# Side-chain swaps in a minibinder against an HTH hxlR-type domain-containing protein

A proline in a loop of the target, an HTH hxlR-type domain-containing protein, lies where the first and second helices of a 75-residue minibinder meet the target surface. All structures and binding effects described here are model predictions, and experiments might show otherwise.

Target sequence: MPLGKDYRDQPCSLARALEDVGERWTLLILRDVLFGITRFSDLRAHLDIPRAVLADRLAAMVAADLLDRRPYAAGREEYHPTAKALDLWPVLHGLLEWGERHHPAGAGRRRVFRHLPCHTPLDARGGCPECGTTPPPSEVEHLAGPGHTPRADHVSARLREPRPLLRPVRDAGPGH

Starting binder: SVEDFIEDNYNYMRRIARRALASGDREEIRRDLKRLEYDLKSVLEILYEEGHADKLPAVERRFQKVVDEVERRLS

This is the structural model for those sequences.
């Protein structure tokens, strides 16, 4: 069996974690699921990912207990983050912050994360400087920032305005 | 773009304000007003931190009118 993508014999906890999240698309899919993008077709539209690759990655993420597969119509399923996946929010946020710092857009950050109750932008470590807390993902709101480049897909349009991090994009949202 | 950011947040705040102005419940209006005040503060903070301090006076004037309209509904 080829072992070029298996870290099971490595002794460190980072190598253990990479067994779950070390594949090319996995963290991008996790980001989208935490943004509330839960359906296969919506993930494809937003990620512009080949169909077979997405199917393989979602199956692997379900097997790794990062996603729950839930039926929502006959023969159709949604993918929702597990508690294990939610534990990765600070890691995902840290990578997003690292990406903004080292690959900046000209007009500023592409996406803003803020504390949902007070709307204060989170610091680089995911803390709310106004409240002095580190909010869980359920208390995080996100919105497109000044550096956002518009995309034509219907999912990206739904992500421009402020929304709670975990709210499914298929929900009507506040004020509906 | 920064212009898209400004317009998206203005439109978002207008929608909250429209809901508040149509409400017959003073507690709903107060919650929406507080949300608008926080949103304005957040938009200005983001513009400042992301290198768009030149935009602040015009954005504050324009967005404050949305907040003031809802505040007058309570007075």
């Amino acid at each position: 069996m080829p072992l070029g993508k298996d870290y099971r014999d490595q002794p460190c906890s980072l190598a253990r974690a990479l067994e779950d999240v070390g594949e090319r698309w996995t963290l991008l899919i996790l980001r989208d699921v935490l943004f509330g993008i839960t359906r296969f077709s919506d993930l494809r539209a937003h990620l512009d990912i080949p169909r077979a690759v997405l199917a393989d990655r979602l199956a692997a993420m379900v097997a790794a207990d990062l996603l729950d597969r839930r039926p929502y119509a006959a023969g159709r399923e949604e993918y929702h983050p597990t508690a294990k996946a939610l534990d990765l929010w600070p890691v995902l946020h840290g990578l997003l912050e690292w990406g903004e710092r080292h690959h900046p857009a000209g007009a500023g950050r592409r996406r803003v994360f803020r504390h949902l109750p007070c709307h204060t932008p989170l610091d680089a470590r995911g803390g709310c400087p106004e409240c002095g807390t580190t909010p869980p993902p359920s208390e995080v709101e996100h919105l497109a920032g000044p550096g956002h480049t518009p995309r034509a897909d219907h999912v990206s349009a739904r992500l421009r305005e402020p929304r709670p991090l975990l709210r499914p994009v298929r929900d009507a949202g506040p004020g509906h | 773009s920064v212009e898209d950011f400004i317009e998206d947040n203005y439109n978002y705040m207008r929608r909250i304000a429209r809901r508040a102005l149509a409400s017959g419940d003073r507690e709903e209006i107060r919650r929406d007003l507080k949300r608008l005040e926080y949103d304005l503060k957040s938009v200005l903070e983001i513009l400042y931190e992301e290198g768009h301090a030149d935009k602040l006076p015009a954005v504050e004037r324009r967005f404050q009118k949305v907040v003031d309209e809802v505040e007058r509904r309570l007075s």

That proline is Pro146. The binder's first helix runs from it toward target Arg160 and Glu161, while the second crosses target His119 and Arg114 and ends near Arg109. All target residues discussed are numbered above 100, and lower numbers belong to the binder. Each mutant is made from, and compared with, the best design so far, called the template.

## The second helix and the loop beyond it

The first mutant swaps aspartate 39 to arginine, and it is predicted to bind far worse. Asp39 forms a salt bridge with target Arg114 and a hydrogen bond to His119, whereas the mutant has no reliable placement. A likely cause is the crowding of positive charge near target Arg114 and the binder's own Arg35.

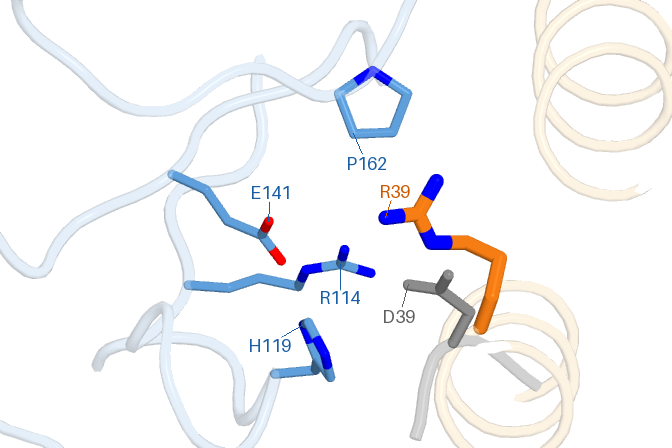
Aspartate 39 (gray) to arginine (orange), with target Arg114, His119, Glu141 and Pro162 in blue. In every panel, a dashed line is a polar contact in that particular model; some don't hold up in repeat predictions, and the text doesn't count them.

One would expect the next mutant, with tyrosine 38 to glutamine, aspartate 39 to asparagine and glutamate 50 to valine, to bind more weakly than the template. Gln38 still rests against target Cys118 and His119, but Asn39 offers Arg114 a hydrogen bond in place of a salt bridge. Val50 cannot make glutamate's hydrogen bond to the Arg109 backbone, and nearby His52 loses its hold on target Ala107. These polar losses may all contribute.

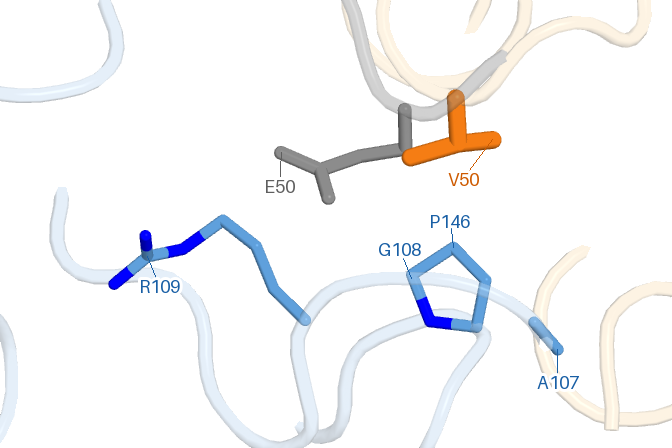
Glutamate 50 to valine, beside target Ala107, Gly108, Arg109 and Pro146.

For aspartate 4 to asparagine with histidine 52 to leucine, expected binding is much weaker than the template's. Asp4 only grazes target Pro150 and Arg160. His52, in the loop after the second helix, hydrogen-bonds to the Ala107 backbone and leans on Pro146. The mutant cannot be docked with confidence. Leucine's inability to make that bond is a plausible reason, although neither swap is tested alone.

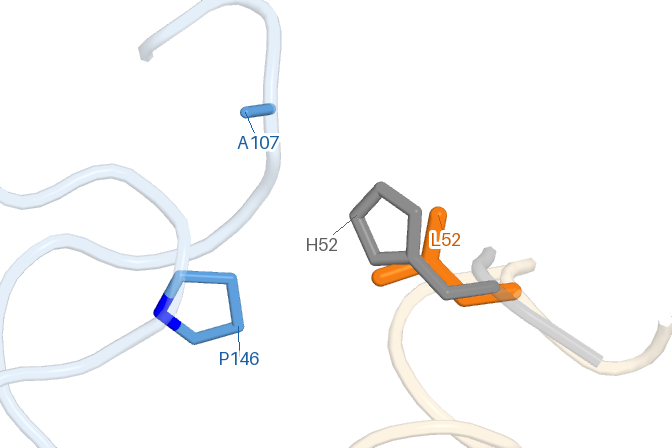
Histidine 52 to leucine, near target Ala107 and Pro146.

With serine 42 to tyrosine and isoleucine 46 to tryptophan, the modelled complex seems far more loosely bound. Ser42 hydrogen-bonds to target Arg114 and the His119 backbone, and Ile46, a helical turn away, nestles among Val112, Pro121 and Pro146. No dependable arrangement emerges for the mutant, suggesting that this closely fitted face lacks room for the pair of large rings.

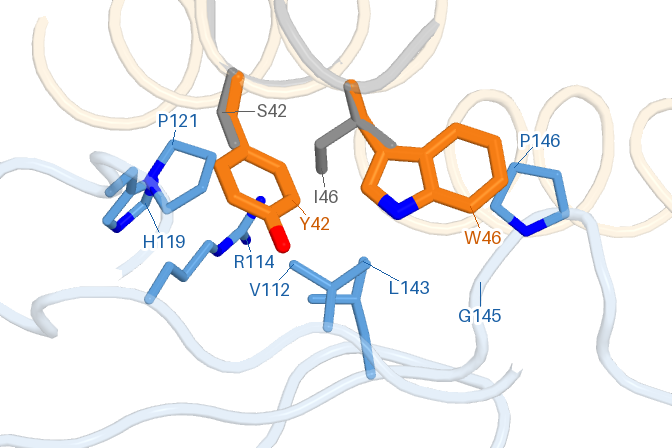
Serine 42 to tyrosine and isoleucine 46 to tryptophan, overlaid on the template's pose near target Val112, Arg114, His119, Pro121 and Pro146.

## The first helix and the His119 patch

The prediction for phenylalanine 5 to tryptophan, arginine 15 to histidine and glutamate 45 to lysine is that binding is sharply down. In the template, Phe5 lies over target Gly145 and Pro146, Arg15 pairs with Glu161, and Glu45 touches Pro121. The mutant's position is uncertain, so the effects of a larger ring, a probably lost salt bridge and a reversed charge cannot be separated.

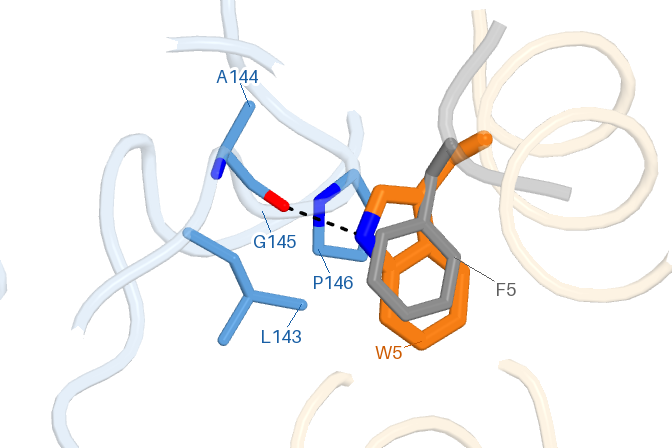
Phenylalanine 5 to tryptophan, against the target segment from Leu143 to Pro146.

With aspartate 4 to lysine, arginine 15 to glutamate and arginine 35 to glutamine, computed affinity falls steeply. Asp4 and Arg35 make only glancing contact, the latter with target His119, while Arg15 has its salt bridge to Glu161. The mutant yields no trustworthy complex. In the old arrangement Glu15 would face Glu161 and Lys4 would lie near Arg160, so repulsion along the first helix may be responsible.

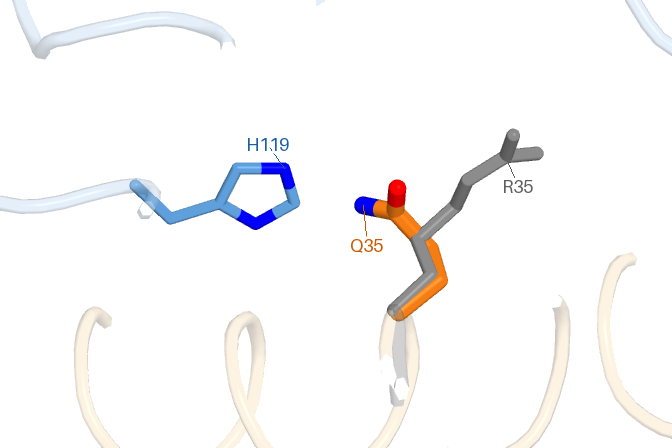
Arginine 35 to glutamine, overlaid on the template's pose beside target His119.

The tyrosine 38 to aspartate mutant is predicted to bind better, and it becomes the template. Asp38 touches target Cys118 and His119, as the tyrosine does. Elsewhere, binder Arg35 settles against His119 and forms a salt bridge with Glu141, despite approaching the like-charged Arg114. Asp39 loses its hydrogen bond to His119, Ser42 its packing there, and His52 its contact with Pro146. The benefit may therefore be indirect, through the repositioning of Arg35.

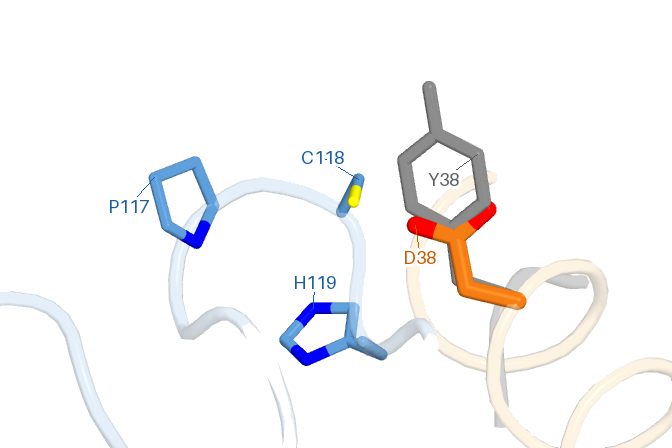
Tyrosine 38 to aspartate, beside target Pro117, Cys118 and His119.

## The Arg114 patch and the binder's amino terminus

One would expect aspartate 39 to arginine with glutamate 45 to arginine to weaken binding greatly relative to this new template. Asp39 pairs with target Arg114, and Glu45 rests on Pro121. Replacing both acids leaves no credible docking, perhaps because the second helix becomes too positive opposite Arg114.

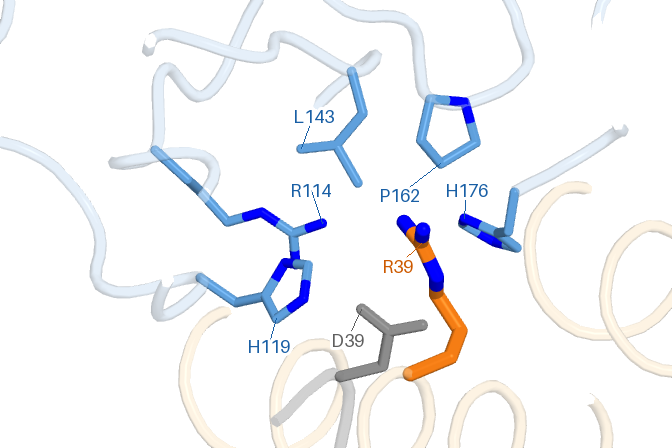
Aspartate 39 to arginine, with target Arg114, His119, Leu143 and Pro162.

For serine 1 to phenylalanine with arginine 19 to serine, expected binding is far weaker than the template's. Ser1 makes a main-chain hydrogen bond with target Pro146, and Arg19 merely brushes Pro174 and Gly175. The mutant cannot be placed reliably, and these contacts do not explain so large a loss.

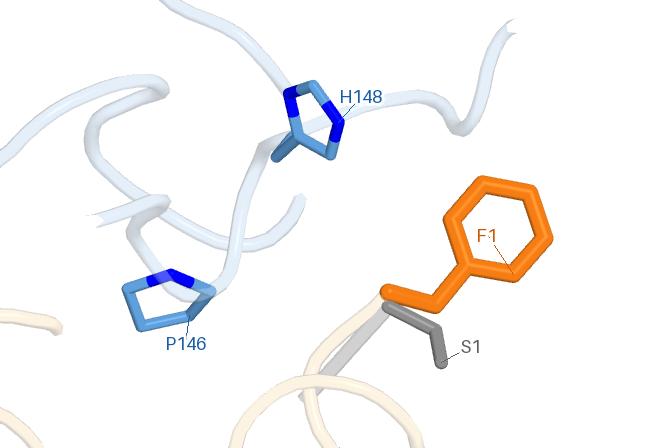
Serine 1 to phenylalanine, near target Pro146 and His148.

With aspartate 39 to arginine alone, now on the Asp38 template, the modelled complex seems much more loosely bound. The swap removes the acid that pairs with target Arg114, and again no well-defined complex results. Asp38 apparently cannot compensate while Arg35 remains nearby.

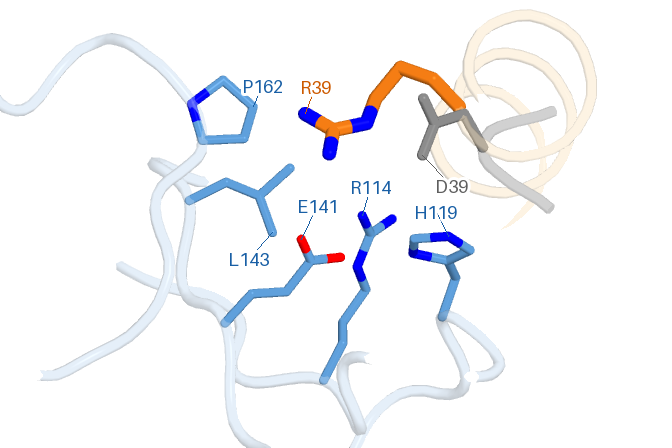
Aspartate 39 to arginine, among target Arg114, His119, Glu141 and Leu143.

The prediction for serine 1 to threonine, lysine 41 to arginine and glutamate 50 to histidine is that binding is down by a wide margin. In the template, Ser1 bonds to target Pro146 through its backbone, Lys41 forms a salt bridge with Glu130, and Glu50 hydrogen-bonds to the Arg109 backbone. Losing an acid beside Arg109 looks the least conservative change, but the mutant's placement is unresolved and no swap can be singled out.

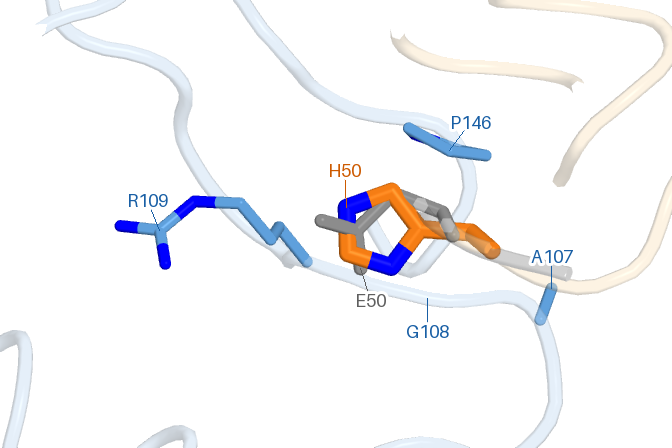
Glutamate 50 to histidine, beside target Ala107, Gly108, Arg109 and Pro146.

With serine 1 to glycine, predicted affinity stays about where it is, and the template keeps its serine. Gly1 retains the main-chain hydrogen bond to target Pro146 and also bonds to the His148 backbone. Such bonds need no side chain, which probably explains why the serine is dispensable.

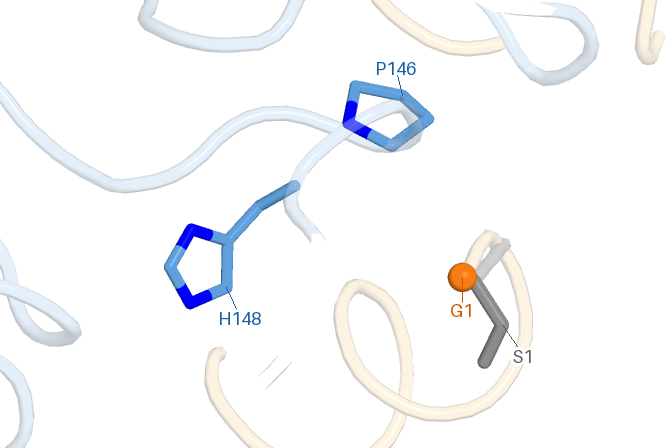
Serine 1 to glycine, with target Pro146 and His148.

## Charged contacts at Arg109, Arg114 and Glu161

The mutant combining tyrosine 12 to valine with glutamate 50 to aspartate is predicted to bind better, and both swaps are carried forward. Val12 keeps contact with target Glu161 but gives up Pro162. Asp50 preserves the packing against Gly108, Arg109 and Pro146 and the hydrogen bond to the Arg109 backbone, and it adds a salt bridge to that arginine. Binder Glu49 now pairs with Arg109 too, while Arg35 parts from Glu141. The shorter acid may fit this loop better, though its share of the gain is not isolated.

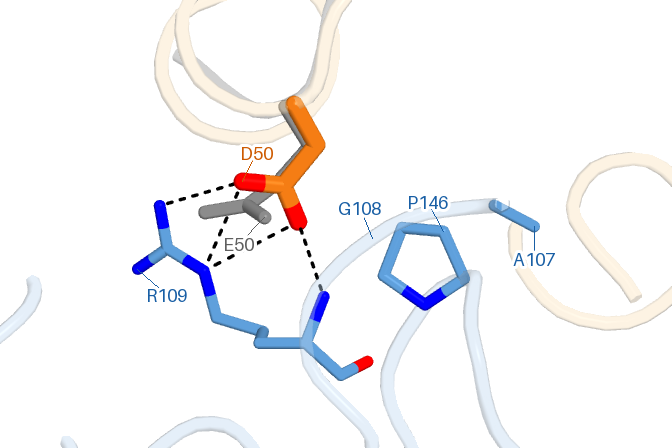
Glutamate 50 to aspartate, beside target Ala107, Gly108, Arg109 and Pro146.

One would expect the mutant with serine 1 to glycine, arginine 35 to aspartate and aspartate 39 to arginine to bind more tightly, and it becomes the template. Gly1 keeps the serine's backbone bond with target His148. Asp35 hydrogen-bonds to His119, and Arg39 lies against the same histidine, taking over from Arg35 as the positive charge near Arg114. Ser42 regains its packing with His119 and Asp4 forms a salt bridge with Arg160, while Asp38 leaves Cys118 and His119.

Positions 35 and 39 are a helical turn apart and have exchanged charges. Arg39 is plausibly tolerated here because an acid accompanies it, whereas the earlier Arg39 mutants have arginine at both positions. Other differences in the sequence may also matter.

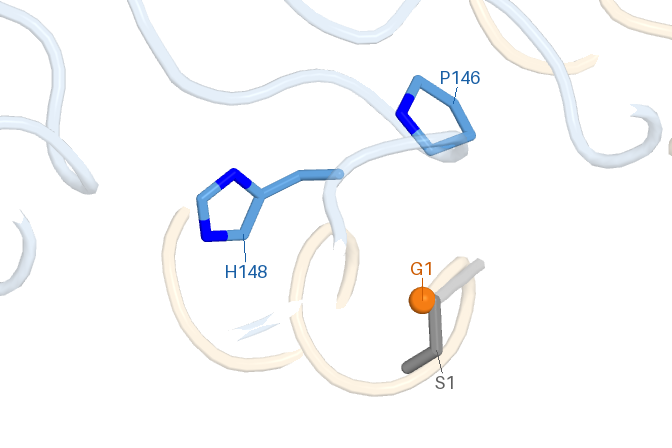
Serine 1 to glycine, next to target Pro146 and His148.

For valine 12 to alanine with arginine 39 to lysine, expected binding is far weaker than the template's. Ala12 loses target Glu161 and scarcely reaches Pro162. Lys39 still lies against His119 and no longer crowds Arg114. Asp35 and Asp38 gain packing in the His119 patch, while Asp4 loses its packing with Arg160. The smaller side chain at 12 or the loss of arginine's flat guanidinium group may matter, but these mixed changes hardly account for the size of the drop.

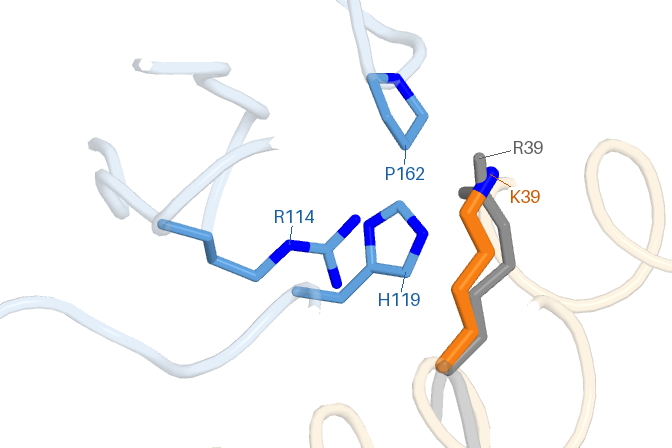
Arginine 39 to lysine, with target Arg114, His119 and Pro162.

## The Pro146 surface and its rim

With isoleucine 46 to phenylalanine, the modelled complex seems far more loosely bound. Ile46 fills the space among target Val112, Pro121 and Pro146, and the mutant finds no convincing fit. Both side chains are hydrophobic, so the ring's size and shape are the likely problem, consistent with the earlier mutant containing Trp46.

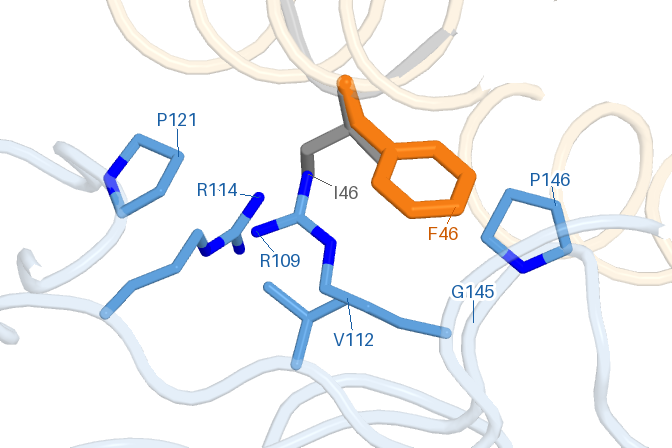
Isoleucine 46 to phenylalanine, overlaid on the template's pose among target Val112, Pro121 and Pro146.

The prediction for glutamate 49 to histidine is that binding is essentially flat, and the template is unchanged. Glu49 forms a salt bridge with target Arg109, whereas His49 makes no lasting contact. That bridge seems to add little, possibly because Asp50 already engages the arginine.

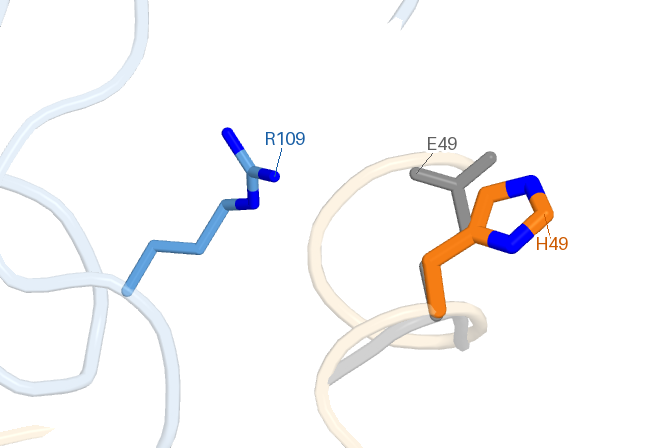
Glutamate 49 to histidine, near target Arg109.

With phenylalanine 5 to leucine, computed affinity falls sharply, so Phe5 stays. Its ring covers target Gly145 and Pro146, and without it the binder has no secure placement. Glycine and proline offer a shallow surface that probably suits a flat aromatic ring better than a branched side chain.

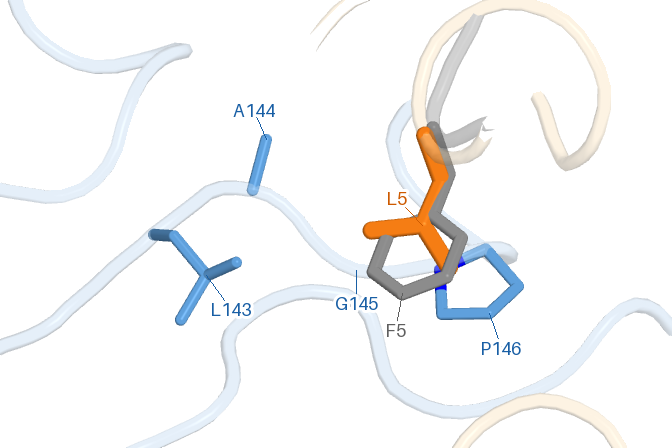
Phenylalanine 5 to leucine, overlaid on the template's pose along target Leu143 to Pro146.

## The whole interface

The best design overall carries serine 1 to glycine, tyrosine 12 to valine, arginine 35 to aspartate, tyrosine 38 to aspartate, aspartate 39 to arginine and glutamate 50 to aspartate. It is predicted to bind far better than the starting binder.

Final binder: GVEDFIEDNYNVMRRIARRALASGDREEIRRDLKDLEDRLKSVLEILYEDGHADKLPAVERRFQKVVDEVERRLS

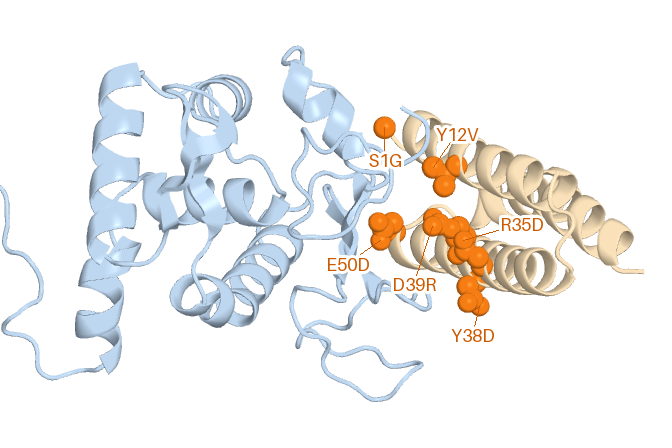
The final complex, with the target in pale blue, the binder in pale orange and the side chains that differ from the start as orange spheres.

The predictions favor closely fitted hydrophobic residues around target Pro146: a phenyl ring at binder position 5 and a branched aliphatic side chain at 46. Leucine at the former and phenylalanine at the latter are each very costly alone. Combined swaps suggest, less directly, keeping a small hydrogen-bonding residue at 42, histidine at 52 for the Ala107 backbone, and more than an alanine at 12.

Around this core, the predictions favor complementary charges, with Asp50 at target Arg109, Asp4 and Asp8 at Arg160, Arg15 at Glu161 and Lys41 at Glu130, although none of these is tested singly. Near Arg114 and His119, they prefer aspartate over tyrosine at 38 and an acid paired with an arginine across 35 and 39, best seen as Asp35 with Arg39. Position 1 accepts serine or glycine, and the acid at 49 appears optional. The changes to avoid are arginine at both 35 and 39, added bulk in the middle of the second helix at 42 and 46, and loss of the aromatic ring at 5.